The target is a class III aminotransferase from Pseudomonadota.

Target sequence: MQQQGAYLQQALHDVLGGLPYVGDTRGRGLFAGVELVCDKERKTAFDPLLKLHAAIKAQCMAHGLLVYPMGGTIDGQRGDHILIAPPFIVSRSELDFVVDTLHKVISEETHKLMRRQP

Starting minibinder: QRVRIFLPGFLSRAEFREAMRDAREMIRNARPSDVRLHPNDGLPPRLSPEEAVRIIRDVLGDEGRALAEQLLEQYRQ

Modelled complex:
Amino acid sequence: MQQQGAYLQQALHDVLGGLPYVGDTRGRGLFAGVELVCDKERKTAFDPLLKLHAAIKAQCMAHGLLVYPMGGTIDGQRGDHILIAPPFIVSRSELDFVVDTLHKVISEETHKLMRRQP
Amino acid sequence: QRVRIFLPGFLSRAEFREAMRDAREMIRNARPSDVRLHPNDGLPPRLSPEEAVRIIRDVLGDEGRALAEQLLEQYRQ
Repeated sequence: MQQQGAYLQQALHDVLGGLPYVGDTRGRGLFAGVELVCDKERKTAFDPLLKLHAAIKAQCMAHGLLVYPMGGTIDGQRGDHILIAPPFIVSRSELDFVVDTLHKVISEETHKLMRRQP
Repeated sequence: QRVRIFLPGFLSRAEFREAMRDAREMIRNARPSDVRLHPNDGLPPRLSPEEAVRIIRDVLGDEGRALAEQLLEQYRQ
């Protein structure tokens, strides 16, 4: 249990933490959160009308992954993050699938949104 | 082909129902052996196994039989 949680936290940090629109990776054990921001240095939230969390959920589903992203995490309107709460019997292969899928989807969807902002 | 469903244990009845609607889309294109439900992170879930199975049957019908069996098996362990 603790080993898989430590693995997940390290993998999220190493793989996602460097992405330009990931503000933070945090959590304890198998409970993990990934914060999405449009400005990493200022921690500025994405425009809620873009519904980034919904786009990420839909694209993860297209890759066979259902996770539970959330919007409105700051004030009920702004803030996007992804909660990941795998069971203690999860394998490292399944954790790798989660992290790799999130990397691809977050990178693609955030870059799409930022390219449309002149 | 691979379908993995990760749900936090703190989901309400309404949230769990919504998650099962989302899962229906993914399950329809997969074999039951390719689908894995991961319902909990080691905390007691808000829903009992019986409540969760009822929601699965209500939302997914026969397509949810394999998921309901997986959930019950995991709760026995």

All structures and binding outcomes here are computed predictions, and none has been measured.

What does P39F+N40W do to the starting design? The binder's Pro39, in its second strand, has no lasting contact, and Asn40, in the following loop, only grazes the target's Ala85, Pro86 and Pro87. The mutant ranks better and becomes the working design. Trp40 lies against the target's Val67, Leu83, Ile84, Ala85 and Pro86, while Phe39 just brushes Ala85 and Pro87. Covering this nonpolar patch probably helps, though neither mutation can take sole credit.

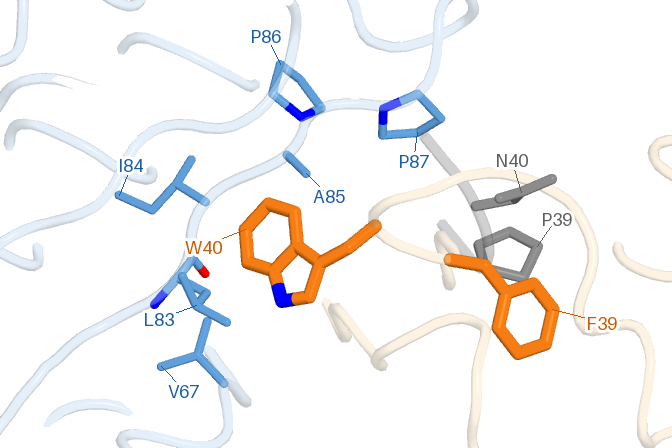
P39F+N40W, with old side chains in gray, new ones in orange, and the target's Val67 and Leu83 through Pro87 in blue. Throughout, dashed lines are the polar contacts of just the one model drawn; only those that persist from model to model count as bonds in the text.

How does M26Q+R36Y fare? Met26, in the binder's first helix, rests on the target's Met61, Gly64, Leu65 and Leu66, and Arg36, in the second strand, lightly touches the target's Glu94. The pair ranks far worse than the working design. The binder can no longer be placed reliably, so new contacts are unknown. A polar amide may be a poor substitute for methionine on that greasy surface.

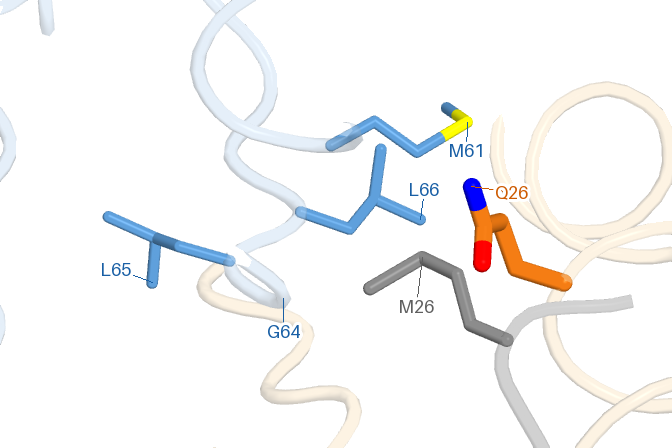
M26Q beside the target's Met61, Gly64, Leu65 and Leu66.

What about R4Q, in the binder's first strand? Arg4 hydrogen-bonds through its backbone to the backbone of the target's Gly64 and Leu66, leans on Phe97 and Glu94, and forms a salt bridge with the latter. The mutation is predicted to diminish binding. Gln4 keeps the backbone pairing and Phe97 but loses Glu94, as does the binder's His38. Those losses likely matter, even though the binder's Arg36 picks up a salt bridge to Glu94.

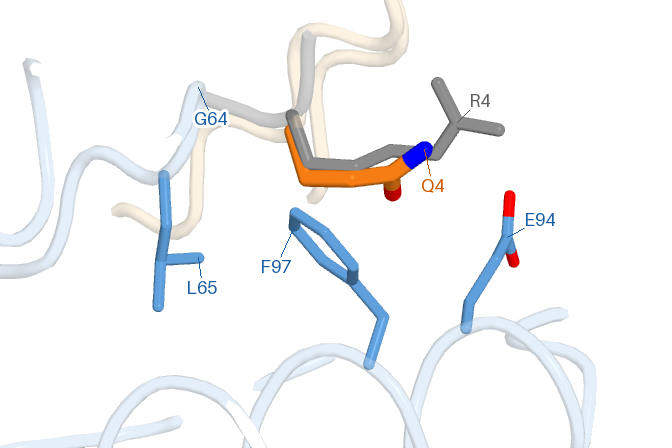
R4Q with the target's Gly64, Leu65, Glu94 and Phe97.

What happens with V3F+Q74Y? The binder's Val3, in the first strand, skims the target's Gly64, while Gln74, in its third helix, makes no persistent contact. This mutant is predicted to be strongly deleterious. It yields no dependable bound structure, and the sparse original contacts do not explain why.

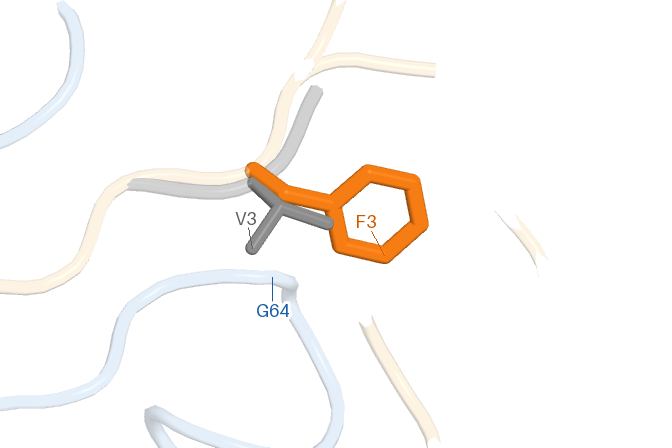
V3F near the target's Gly64.

How does D22F+R36A compare? Asp22, in the binder's first helix, forms a salt bridge with the target's Lys57, touches Leu66 and hydrogen-bonds to Tyr68. The binder's Arg36 only grazes Glu94. The mutant ranks much worse, and its position on the target is uncertain. Phenylalanine can supply neither of aspartate's polar interactions, a plausible cause, although losing Arg36 may contribute.

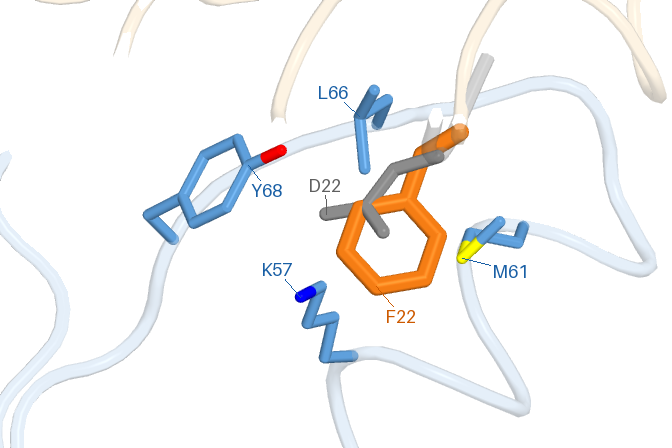
D22F, laid onto the earlier design's pose, with the target's Lys57, Met61, Leu66 and Tyr68.

What comes of R4Y+F39L? The binder's Arg4 contacts the target's Glu94 and Phe97, and its Phe39 brushes the target's Ala85 and Pro87. Together the mutations are predicted to be deleterious. Tyr4 retains the backbone pairing and both neighbors but cannot form the salt bridge, and Leu39 has no stable contact. Nearby contacts shuffle, with the binder's Arg2 leaving Phe97. The missing charge may account for part of the decline.

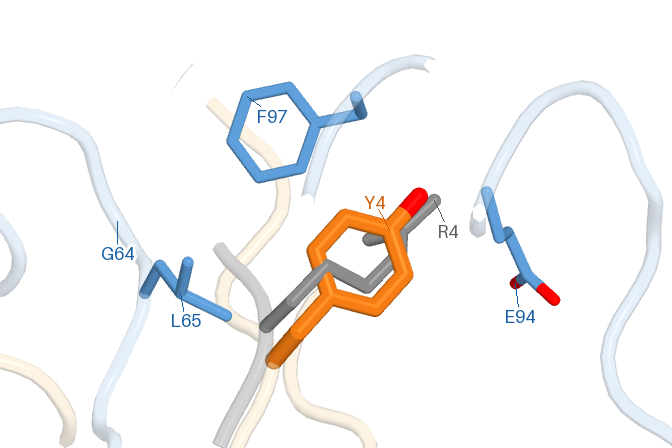
R4Y alongside the target's Gly64, Leu65, Glu94 and Phe97.

Where does R2M+H38K land? Arg2, in the binder's opening loop, sits against the target's Phe97. His38, in its second strand, rests on the target's Pro87 and hydrogen-bonds to Glu94. It ranks worse. Met2 merely skims the target's Gly64, and Lys38 finds no steady partner. Both positions give up their original contacts, which suggests that a flexible positive charge near Glu94 is not enough to replace a well-seated side chain.

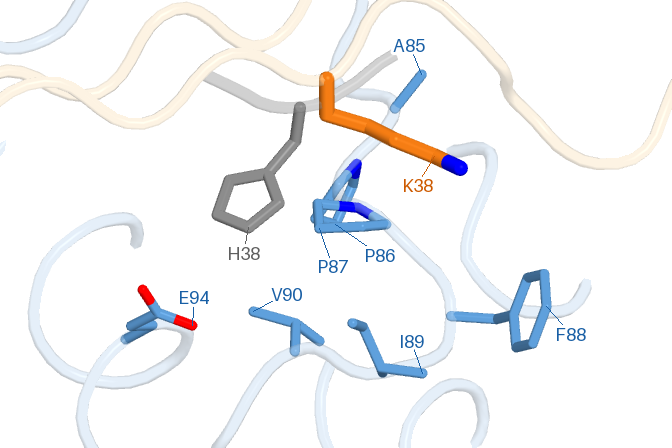
H38K with the target's Ala85 through Val90 and Glu94.

What does R4W do? The binder's Arg4 pairs with the backbone of the target's Gly64 and Leu66 while reaching Glu94 and Phe97. Tryptophan here is predicted to diminish binding sharply. No reliable complex emerges. The charge is gone, and the large, rigid ring may also be hard to fit where the two backbones meet.

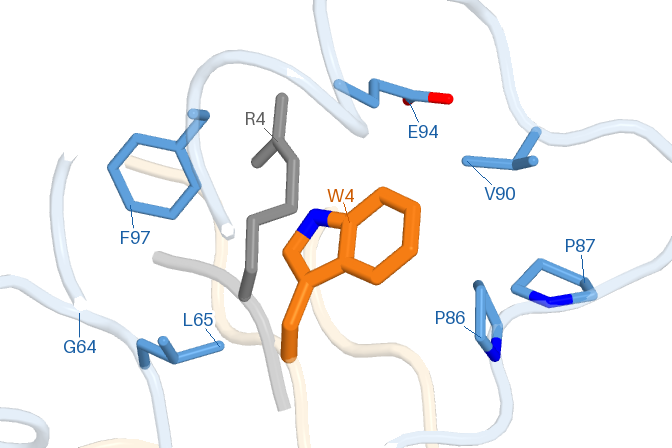
R4W amid the target's Gly64, Leu65, Pro86, Pro87, Val90, Glu94 and Phe97.

How does the binder's first helix respond to E18K+A19L? Glu18 lightly touches the target's Tyr68, and Ala19 sits against the same ring. The result ranks far worse. Leu19 reaches the target's Leu66 as well as Tyr68, but Lys18 lies close to the target's Lys57, and the binder's Asp22 loses its hydrogen bond to Tyr68. Repulsion between the lysines and the lost bond could outweigh the added packing.

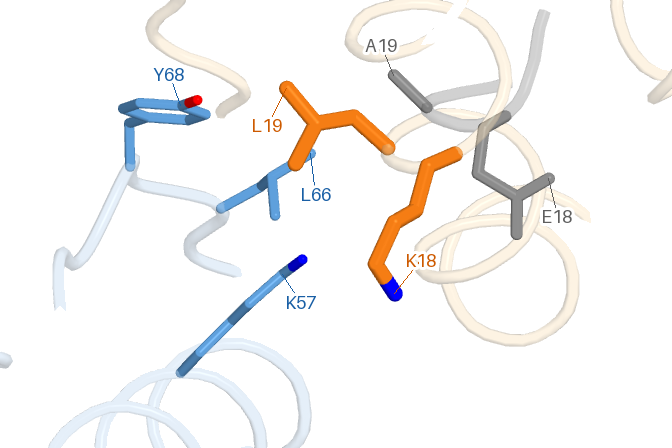
E18K+A19L with the target's Lys57, Leu66 and Tyr68.

What does R4Y do on its own? It again replaces the binder arginine that contacts the target's Glu94 and Phe97, this time leaving the binder's Phe39 in place. The single mutant ranks worse. Tyr4 preserves the packing and backbone bonds without the salt bridge, while the binder's Arg2 and Phe6 lose the target's Phe97 and Val67, respectively. Tyrosine is thus unfavorable without F39L, perhaps because it removes an interaction and offers nothing in return.

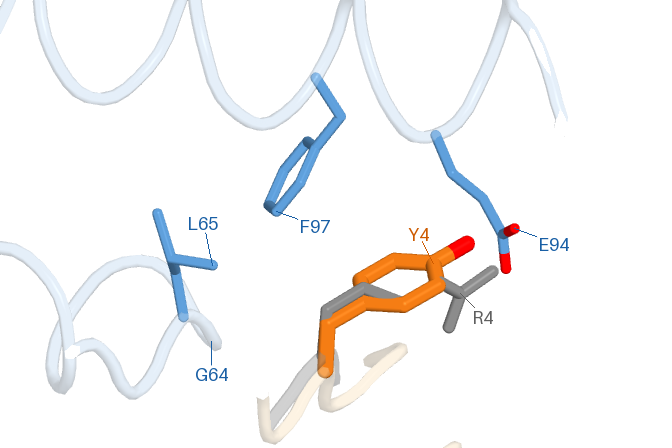
R4Y next to the target's Gly64, Leu65, Glu94 and Phe97.

What is the effect of W40Q? The binder's Trp40 spreads across the target's Val67 and Leu83 through Pro86. The mutation is predicted to boost binding, and it joins the working design. Gln40 covers less surface, touching Ile84 and Ala85, but hydrogen-bonds to the backbone of Ala85. Even a stretch of nonpolar residues has polar backbone groups, and satisfying them appears to be worth more here than broad coverage.

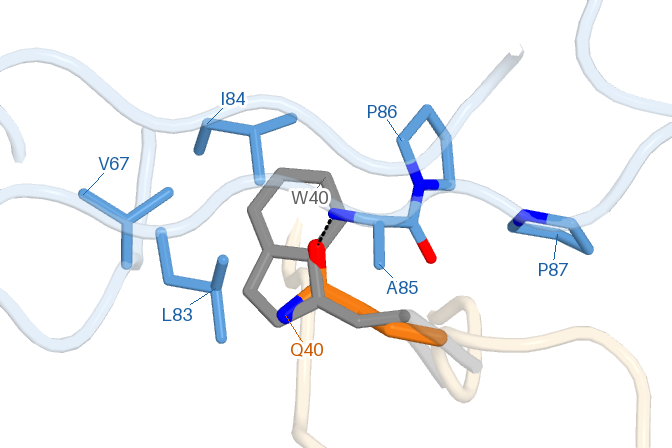
W40Q against the target's Val67 and Leu83 through Pro87.

How does V3Q+R4N turn out? In the binder's first strand, Val3 grazes the target's Gly64, and Arg4 holds its backbone pairing along with the target's Glu94 and Phe97. The combination is predicted to be highly deleterious. Gln3 still grazes Gly64, and Asn4 keeps the pairing and Phe97 but loses Glu94. The binder's His38 also loses its bond to Glu94, and its Arg2 releases the target's Ser93 and Phe97. A looser hold on that target helix is the likely cost.

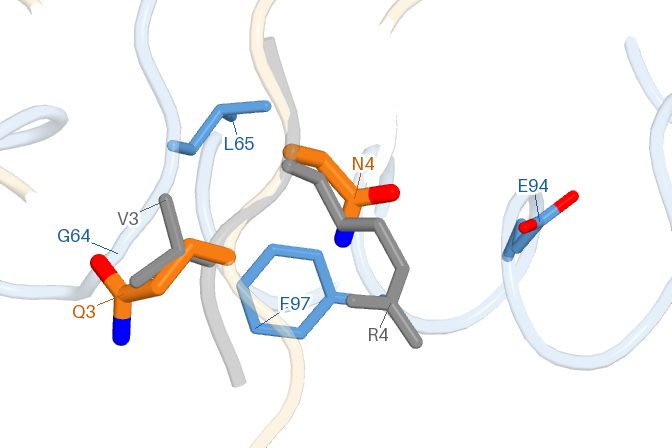
V3Q+R4N with the target's Gly64, Leu65, Glu94 and Phe97.

What follows from R4A+H38F? Both binder residues engage the target's Glu94, Arg4 by a salt bridge and His38 by a hydrogen bond, and they rest on Phe97 and Pro87, respectively. The pair is predicted to be beneficial and is carried forward in the working design. Ala4 keeps the backbone bonds and Phe97. Phe38 settles against the target's Pro87, Ile89, Val90 and Glu94, while the binder's Arg36 takes over the salt bridge. Wider nonpolar packing, with Glu94 still paired, may explain why arginine can be spared here, but neither mutation is tested alone.

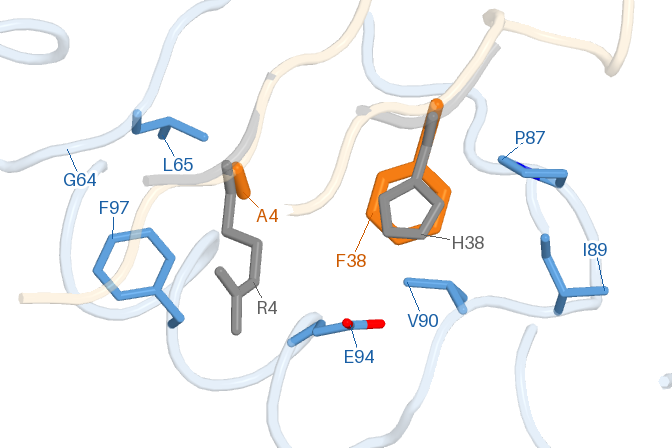
R4A+H38F among the target's Gly64, Leu65, Pro87, Ile89, Val90, Glu94 and Phe97.

What about A19R+Q40N? The binder's Ala19 now only brushes the target's Leu66 and Tyr68. Its Gln40 hydrogen-bonds to the backbone of the target's Leu83 and Ala85 and lies against Ile84 and Ala85. A large drop in binding is predicted. Arg19 rests on Tyr68, but Asn40 is left grazing the target's Pro87, and the binder's Asp41 loses its backbone bond to Ala85. The loop seems to lose its footing, and either mutation could contribute.

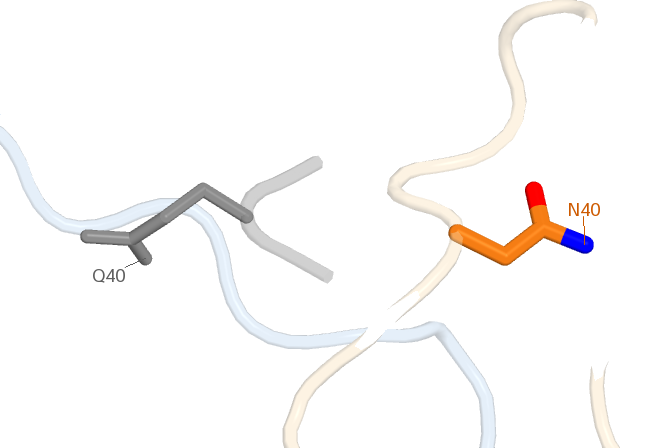
Q40N, with the old binder laid onto the new pose and no target residue close enough to be drawn.

How does F38M rank? The binder's Phe38 contacts the target's Pro87, Ile89, Val90 and Glu94. Methionine ranks far worse. It touches the target's Pro86, Pro87 and Glu94 but misses Ile89 and Val90. Being hydrophobic is apparently not enough, and a broad, rigid ring probably fills this site better than a slender, flexible chain.

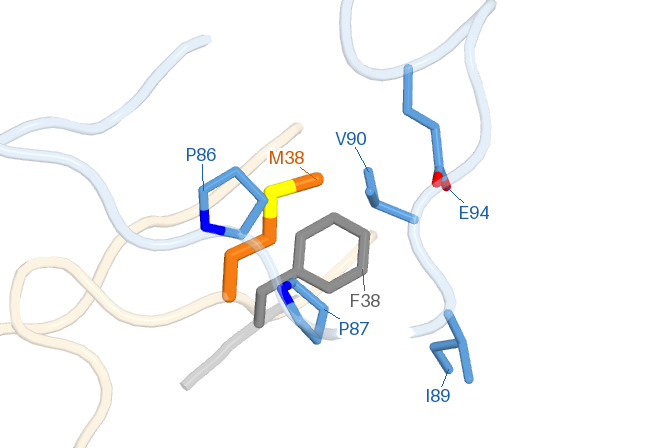
F38M with the target's Pro86, Pro87, Ile89, Val90 and Glu94.

What happens when F10N+Q40N changes two binder loops? Phe10 has no lasting contact in the working design, while Gln40 bonds to the backbone of the target's Leu83 and Ala85. The mutant is predicted to be roughly neutral, and the working design stays. Asn10 also lacks a steady partner. Asn40 keeps the bond and contact with Ala85 but loses Leu83 and Ile84. The contacts do not explain why that loss leaves the ranking about level.

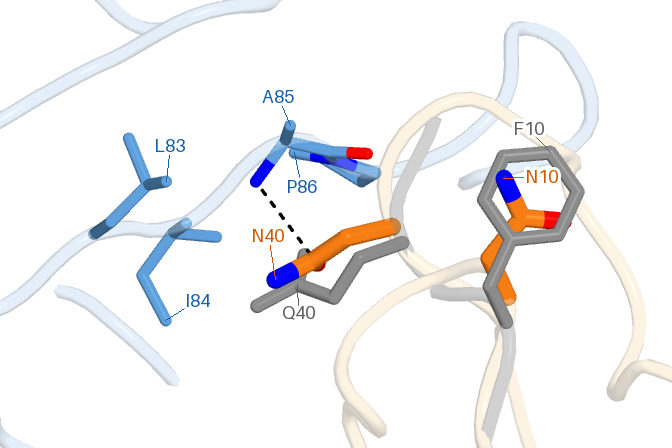
F10N+Q40N, shown with the target's Leu83 through Pro86.

What does V3A+A4D bring to the first strand? The binder's Val3 skims the target's Gly64, and its Ala4 pairs with the target's Gly64 and Leu66 and touches Phe97. The mutations are predicted to diminish binding greatly. Both positions keep those contacts, but the binder's Arg2 loses its hydrogen bonds to the target's Ser93, and its Arg36 no longer lies snugly against the target's Glu94. An added negative charge in the neighborhood of Glu94 may be to blame, though V3A cannot be excluded.

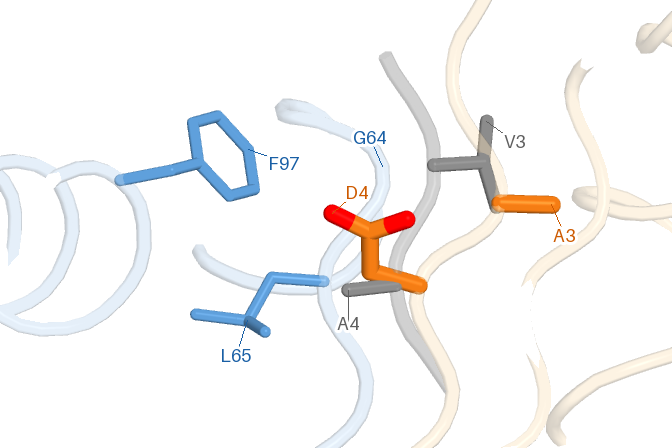
V3A+A4D beside the target's Gly64, Leu65 and Phe97.

How does I5R+M26F fare? Ile5, in the binder's first strand, touches the target's Leu66, and the binder's Met26 covers the target's Met61 and Gly64 through Leu66. The mutant ranks much worse, with no trustworthy placement on the target. A charge beside Leu66, a rigid ring where methionine could bend to fit, or both may spoil this nonpolar contact.

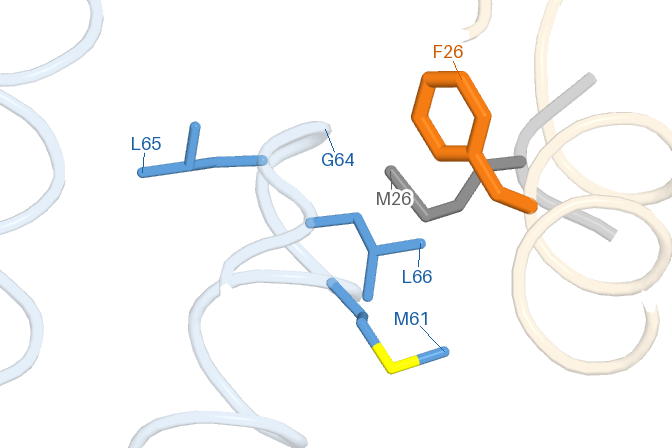
M26F, laid onto the earlier design's pose, with the target's Met61, Gly64, Leu65 and Leu66.

What does Q40N do alone? The binder's Gln40 reaches the backbone of the target's Leu83 and Ala85 and rests on Ile84 and Ala85. The mutation is predicted to be deleterious and is not kept. Asn40 holds on to Ala85 only. It has the same amide on a chain one carbon shorter, so reach probably matters, although the neutral result alongside F10N suggests that the cost depends on context.

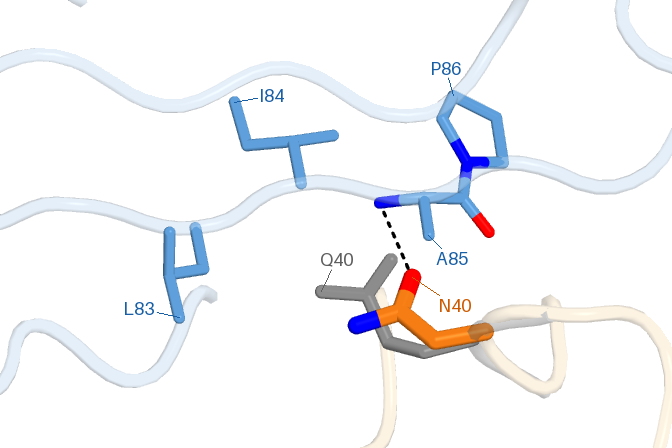
Q40N with the target's Leu83, Ile84, Ala85 and Pro86.

The best design overall carries R4A+H38F+P39F+N40Q relative to the start. It ranks far better than the starting design, and its interface is predicted with confidence.

Final sequence: QRVAIFLPGFLSRAEFREAMRDAREMIRNARPSDVRLFFQDGLPPRLSPEEAVRIIRDVLGDEGRALAEQLLEQYRQ

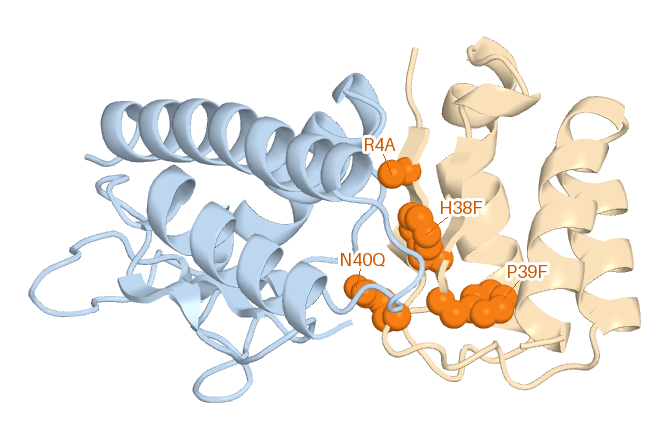
The whole final complex, with the target in pale blue, the binder in pale orange, and side chains that differ from the start as orange spheres.

For this target, the predictions favor a binder strand whose backbone, at positions 4 and 6, pairs with the target's Gly64 and Leu66. Nonpolar binder side chains surround it: Ile5 on the target's Leu66, Phe6 on Leu65, Val67, Pro86 and Val98, and Met26 on the patch around Met61. At binder position 38 they favor phenylalanine, spanning the target's Pro87, Ile89 and Val90, and at position 40 glutamine, long enough to hydrogen-bond to the backbone of Leu83 and Ala85. Phe39 is retained, but its own contribution is unresolved.

The favored design also gives the target's polar residues partners, with binder Asp22 meeting Lys57 and Tyr68, binder Arg36 meeting Glu94, and binder Arg2 meeting Ser93 while resting on Phe97. Binder position 4 does well as arginine alongside His38, and the combination of alanine with Phe38 does better still.

The predictions argue against glutamine, tyrosine or tryptophan in place of Arg4, methionine at 38 and, less consistently, asparagine at 40. On the weaker evidence of paired mutations, they also discourage aspartate or asparagine at 4, lysine at 38, a positive charge near the target's Lys57, and replacing the binder's Arg2, Val3, Ile5, Asp22, Met26 or Arg36.